The target was an EH domain-containing protein: PLCVILFVFVQLSNGNAAYEHYYRQLDPANTGKISAGDAAQFLKKSGLSDSTLGKIWDLADSDRKGYLDKRGFFIALRLVASAQGGNDISRNSLNKNVPAPKFVSVKL

The starting nanobody, numbered sequentially along its chain, was: QLQLVESGGGLVQAGGSMRLSCAASGTIGAFEMGWHRQAPGKQRELVAKILNRVTDYDDSVKGRFTISRDNTKNTVYLQMNSLKVEDTAVYYCAAQNIFNLGREYWGQGTQVTVSS

Here is the predicted structure of the unmutated complex.
Amino acid sequence: PLCVILFVFVQLSNGNAAYEHYYRQLDPANTGKISAGDAAQFLKKSGLSDSTLGKIWDLADSDRKGYLDKRGFFIALRLVASAQGGNDISRNSLNKNVPAPKFVSVKL
Amino acid sequence: QLQLVESGGGLVQAGGSMRLSCAASGTIGAFEMGWHRQAPGKQRELVAKILNRVTDYDDSVKGRFTISRDNTKNTVYLQMNSLKVEDTAVYYCAAQNIFNLGREYWGQGTQVTVSS
């Protein structure tokens, strides 16, 4: 139900408003889909290597859709933040200590 | 480093069908995979491309060719139906990481010959 879905987004973001802010930048029409091209251009601003970003993409687009929905994008953001903190890429469960990811030239 | 190996080419009569395979040496989830073809004396042209479930086709093959992937094998396929003599070419598998558009990986090619 909708309540479970909203709870998942809060858990993925640790309640950090930056996640919703970044999402609205990439999906301003609220279509529920971020193209692979748009996602790749945005995620490259993390400064992470293409190998690391590829791993993040594989985990975020786990259903192999070829685009990211909002949940997939939040997963990607969480994994970017973890990688920027020096951690190996893994699927996060409900870890509440992950900070917001940082992106070059992206205004919050 | 990604290696690509095509297979499945050969001789087929016009109107027939053929399926090409492209086996990749690693995970392809972040790669846009494609099939290109080159007839003798002609420029190489894009035939079809796929990123996971998102596909795109050249107009000349729409409705006759289908690109797909095997979720379990890091393999991409090109199903070619209603083949025509003008489909005769060497078919190449190509891959491009969506995070590194300046680098392309290519297979060695597989010959498809359509006889009348």

All structures and binding effects described here were predicted by computation, and none was measured.

For this binder, T27R with R53W was predicted to hinder binding. In the starting design, T27 of CDR1 had grazed target D58, while R53 of CDR2 lay against target R64 and K65 and shared a main-chain hydrogen bond with R64. The mutant could not be placed reliably on the target, leaving the responsible substitution unclear. The starting design remained the current lead.

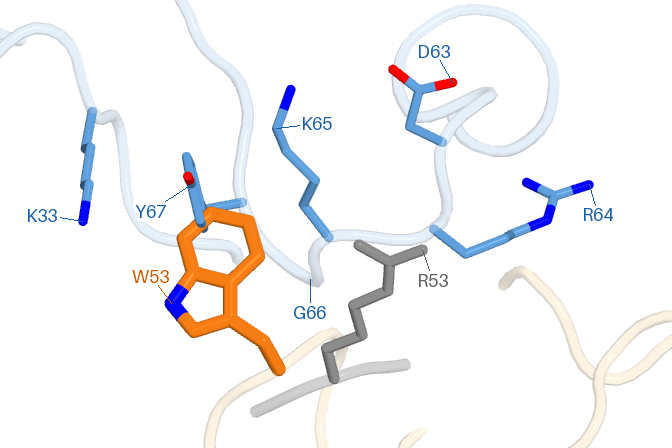
R53W laid onto the starting pose, with the old side chain gray, the new one orange and target residues, including R64 and K65, blue. These views use one predicted model apiece and draw its polar contacts as dashes; a bond that most other predictions lack is treated as absent in the text.

V54D with F99S rendered the binder far less potent at binding than the current lead, according to the prediction. Binder V54 had rested on target G66, and F99 of CDR3 had nestled among the target's helical residues A40, L43, D50, L53, G54 and W57. No dependable binding mode emerged. Serine probably left that largely nonpolar pocket unfilled, while aspartate put a charge in place of a nonpolar contact.

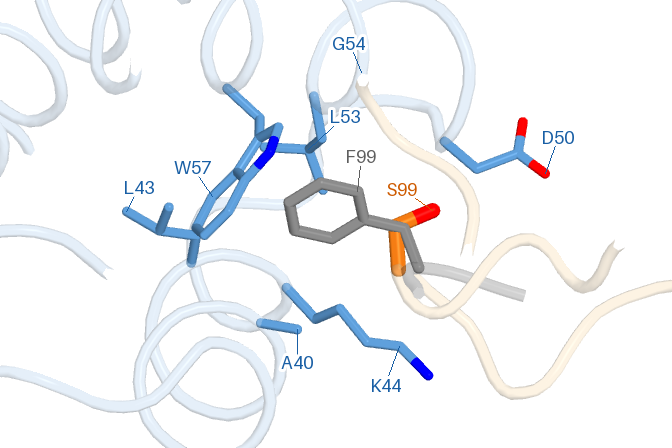
F99S laid onto the earlier pose, among target A40, L43, L53 and W57.

The N52S and F99R mutant's modelled grip was far looser than the current lead's. Binder N52 had hydrogen-bonded to target D61 and leaned on R64 and G66. The mutant's placement was uncertain, but serine may have been too short to reach D61, and charged arginine was plausibly a poor replacement for an enclosed phenyl ring.

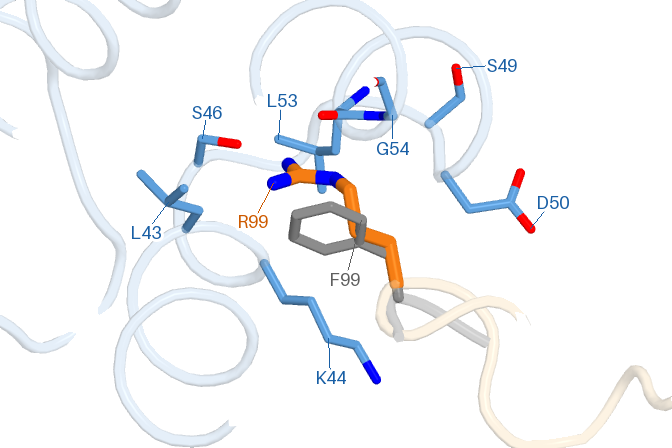
F99R laid onto the earlier pose, near target L43, D50 and L53.

Modelling of A30S with R53G indicated improved binding, and this mutant became the current lead. Binder S30 lay against target W57, as alanine had. G53 gave up the arginine's packing against target R64 and K65 but kept the main-chain hydrogen bond to R64. Removing a positive charge beside two basic residues may have helped, as may glycine's flexibility, although neither substitution was tested alone.

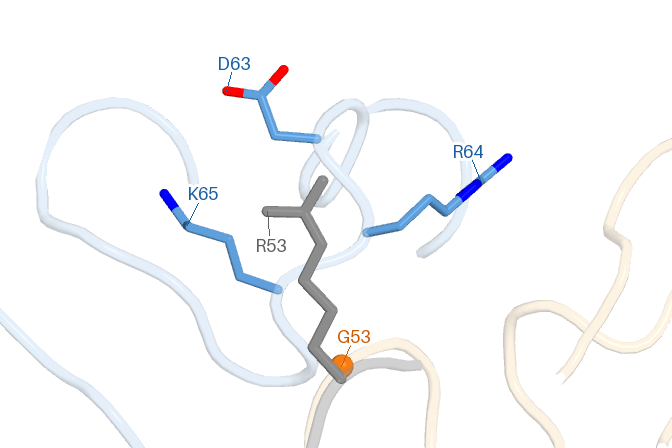
R53G beside target D63, R64 and K65.

Together, G29H and L51Q were predicted to hinder binding severely. The backbone of binder G29 had hydrogen-bonded to target W57, and L51 had only brushed target A36 and G66. No reliable complex was obtained. A side chain at position 29 may have crowded the close approach to W57, while glutamine made position 51 more polar.

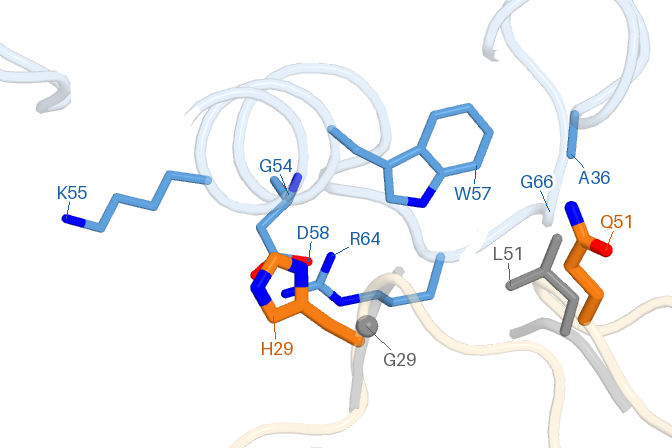
G29H and L51Q laid onto the earlier pose, with target A36, W57 and G66.

E32V with N97S made the binder more potent than the current lead in predicted binding, and both were carried forward. Binder position 32 had no persistent target contact before or after, and position 97 lost a faint one with target D50. The gains lay elsewhere: L51 settled against target G66, G53 added a main-chain hydrogen bond to target K65, and I98 reached target A36. The pair may have acted indirectly, by adjusting the binding loops.

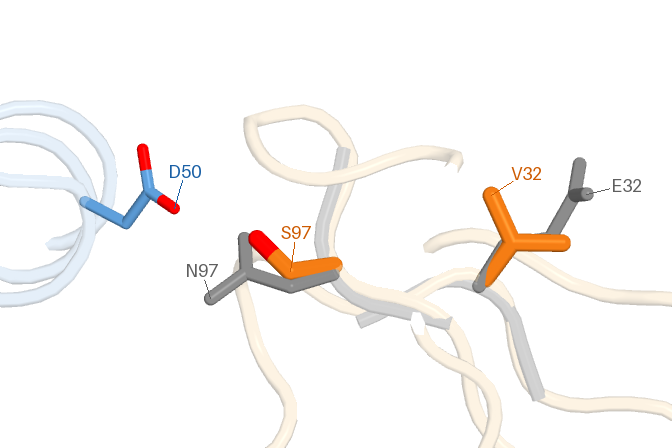
N97S and E32V, with target D50.

The computed grip of the L51W and I98F mutant was much looser than before. Binder L51 had covered target G66, and I98 had fitted against target A36, A40 and W57. Both replacements were hydrophobic, yet the mutant found no convincing orientation, suggesting that at least one site could not accommodate an aromatic ring.

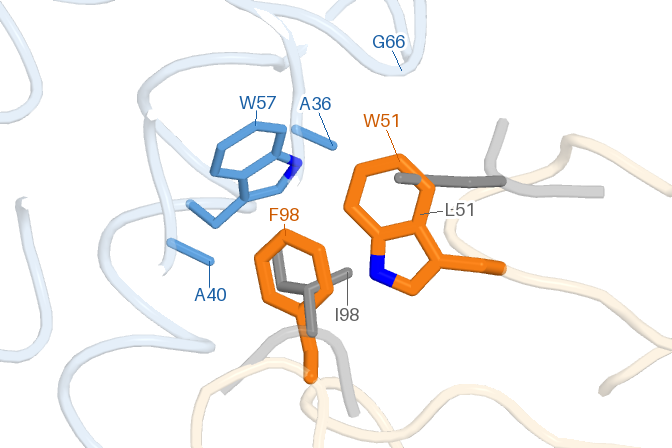
I98F and L51W, with target A36, A40, W57 and G66.

For G29F with I98F, the model returned greatly impaired binding. The current lead had engaged target W57 through both the G29 backbone and the I98 side chain. With no trustworthy structure for the mutant, crowding around that tryptophan was a plausible but unconfirmed explanation.

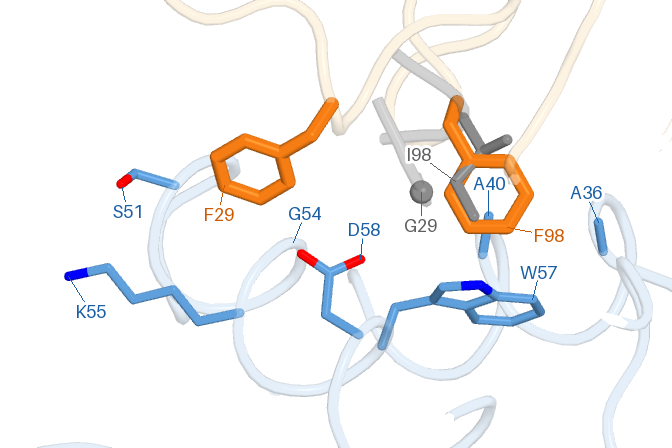
I98F and G29F around target A36, A40 and W57.

In this binder, S30I with G53E strongly hindered predicted binding. S30 had touched target W57, and the G53 backbone had paired with those of target R64 and K65. The mutant had no well-defined position on the target. Glutamate might have seemed suited to those basic neighbours, but any attraction was perhaps outweighed by the loss of glycine's flexibility or by the branched isoleucine beside W57.

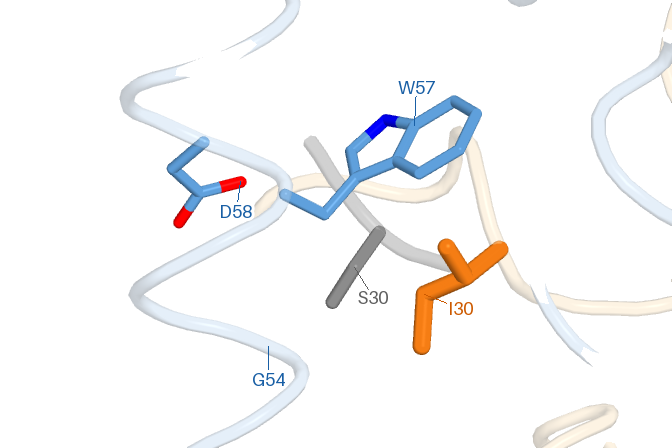
S30I beside target G54, W57 and D58.

G29A with L51D was expected to leave the binder far less potent at binding than the current lead. The complex became too uncertain to show whether the G29 hydrogen bond to target W57 or the L51 contact with target G66 had any counterpart. Even a methyl group may have been too much at position 29, although burying a charge at position 51 could equally have explained the loss.

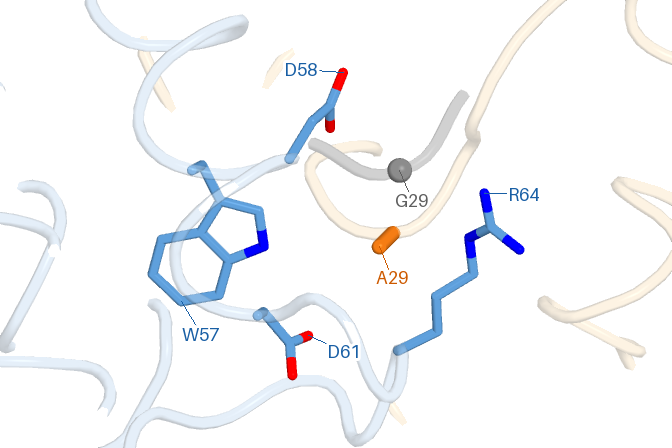
G29A near target W57, D58, D61 and R64.

With N52Q and F99N, the predicted grip became far looser. Binder N52 had hydrogen-bonded to target D61, while F99 had filled its pocket and made a backbone hydrogen bond to target K44. No clear arrangement replaced these contacts. Glutamine's extra methylene may have misplaced the amide, and asparagine offered little of the ring's nonpolar surface.

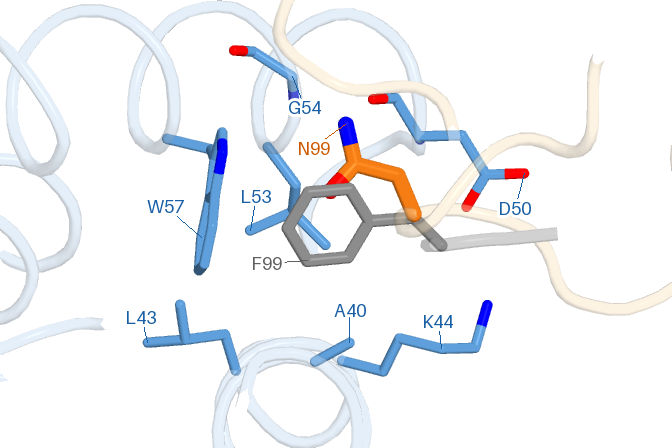
F99N laid onto the earlier pose, among target L43, K44, L53 and W57.

The calculation for M33V with V54I gave improved binding, making this mutant the current lead. Neither methionine nor valine at binder position 33 made lasting contact with the target, and I54 rested on target G66 just as valine had. The contacts therefore did not explain the gain. Isoleucine may have covered G66 more fully, or V33 may have altered the support beneath the loops.

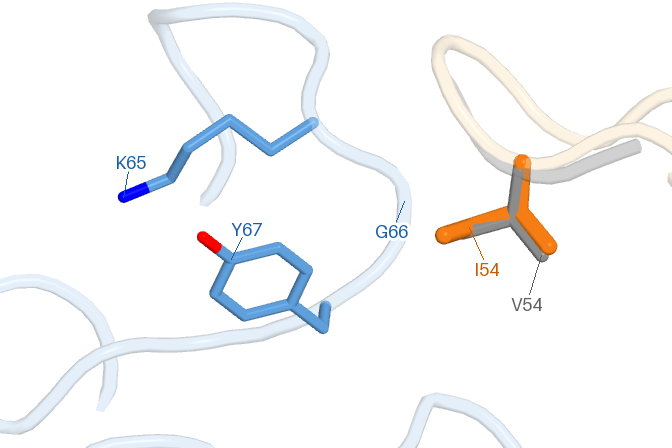
V54I beside target K65, G66 and Y67.

Combining I54W with F99Y was predicted to hinder binding greatly, and the nanobody adopted a different pose. Where I54 had met target G66, W54 lay against target F7 and Q11, hydrogen-bonding to the latter. Y99 left the phenylalanine's pocket for target L59, I75, R91 and L94, with hydrogen bonds to S62, R71 and R91. These new contacts did not compensate. The original site may have tolerated the larger indole or the added hydroxyl poorly.

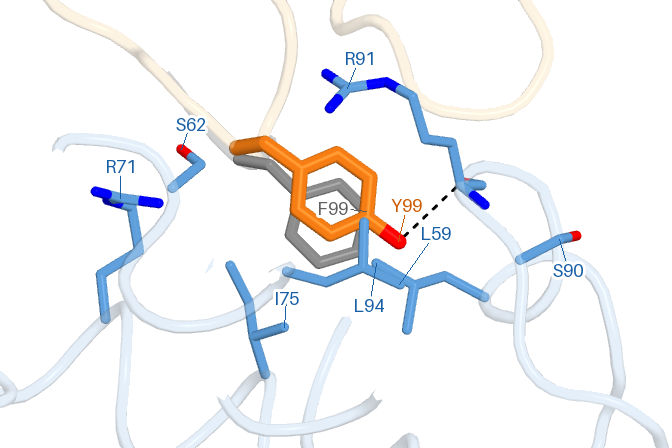
F99Y with the old binder laid onto the new pose, near target L59, I75, R91 and L94.

Relative to the current lead, S30Q with F99K rendered the binder far less potent in modelled binding. Binder S30 and F99 had both touched target W57, and the mutant could not be positioned with confidence. Lysine would probably have paid a desolvation penalty in the pocket, while glutamine may have been too long for position 30.

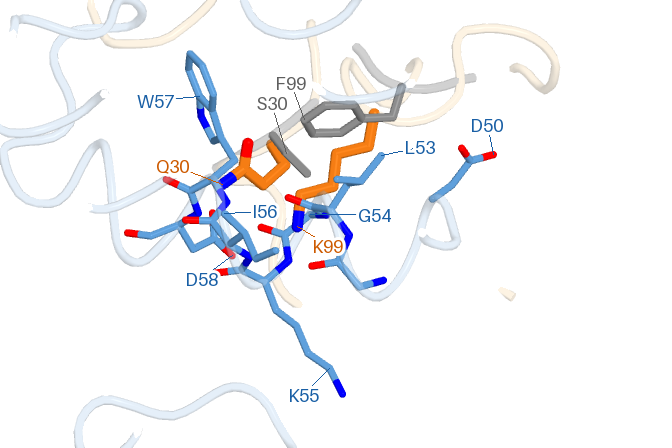
F99K and S30Q laid onto the earlier pose, near target D50, L53 and W57.

The S30R and F99V mutant's predicted hold was much looser than the current lead's. The same two contacts with target W57 were at stake, and again no reliable binding mode appeared. Valine was nonpolar but probably too short to span the pocket from target L43 to W57, and arginine added bulk and charge where a small residue had sufficed.

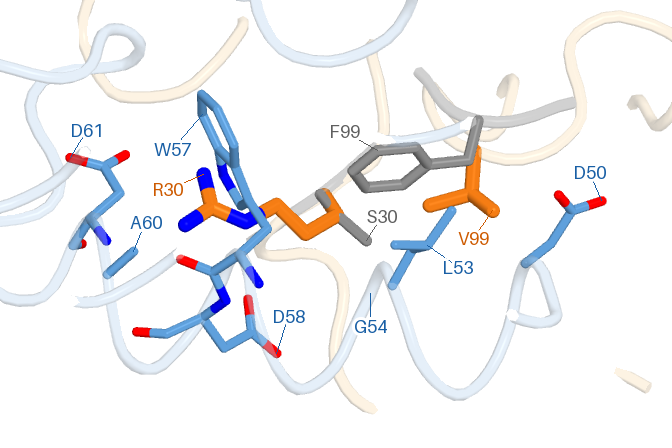
F99V and S30R laid onto the earlier pose, near target L53, W57 and D58.

Model output for N52P with F99M showed severely impaired binding. Proline removed the amide through which binder N52 had bonded to target D61 and would have constrained CDR2. Methionine kept the hydrophobic character of F99 but lacked the flat ring that had lain against target L53 and W57. The mutant's orientation was unresolved, and either loss could have been responsible.

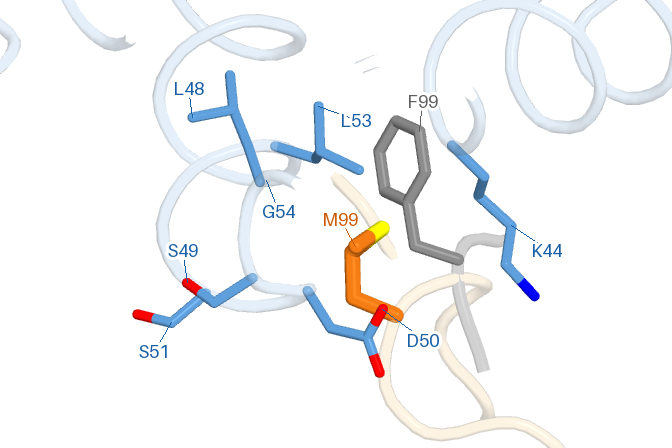
F99M laid onto the earlier pose, near target K44, D50, L53 and G54.

The best design overall carried A30S, E32V, M33V, R53G, V54I and N97S, had a confidently modelled interface, and was predicted to bind far better than the start: QLQLVESGGGLVQAGGSMRLSCAASGTIGSFVVGWHRQAPGKQRELVAKILNGITDYDDSVKGRFTISRDNTKNTVYLQMNSLKVEDTAVYYCAAQSIFNLGREYWGQGTQVTVSS

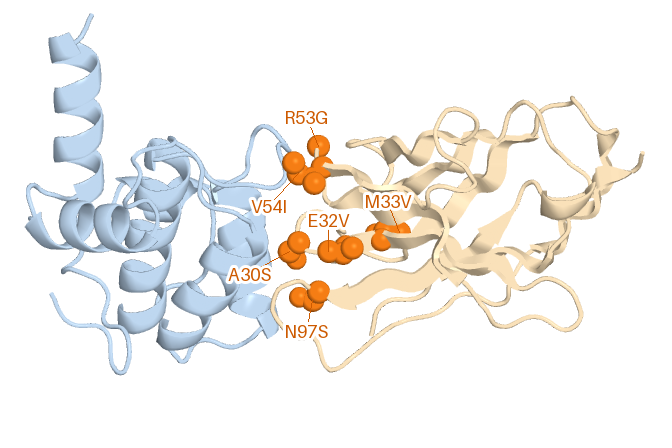
The whole final complex, with the target pale blue, the binder pale orange and the side chains that differ from the start as orange spheres.

Against the target's helices, the predictions favored phenylalanine at binder position 99, in the pocket formed by A40, L43, D50, L53, G54 and W57, and isoleucine at 98, against A36, A40 and W57. Small CDR1 residues completed this patch, with G29 and S30 approaching target W57 and T27 hydrogen-bonding to target D58.

Along the target's loop, they favored asparagine at binder position 52 to bond with D61, glycine at 53 for backbone pairing with R64 and K65, and aliphatic residues at 51 and 54 over G66. Framework N71 also lay against target R64, although binder R69 left a like charge nearby. Binder V32, V33 and S97 accompanied predicted gains without steady contacts of their own.

The predictions disfavored mutants that replaced F99, N52 or G29, enlarged S30 or I98, or put polar or aromatic side chains at 51 or 54. Because the substitutions came in pairs, each preference remained an inference, best supported at position 99, where every replacement tried accompanied a large predicted loss.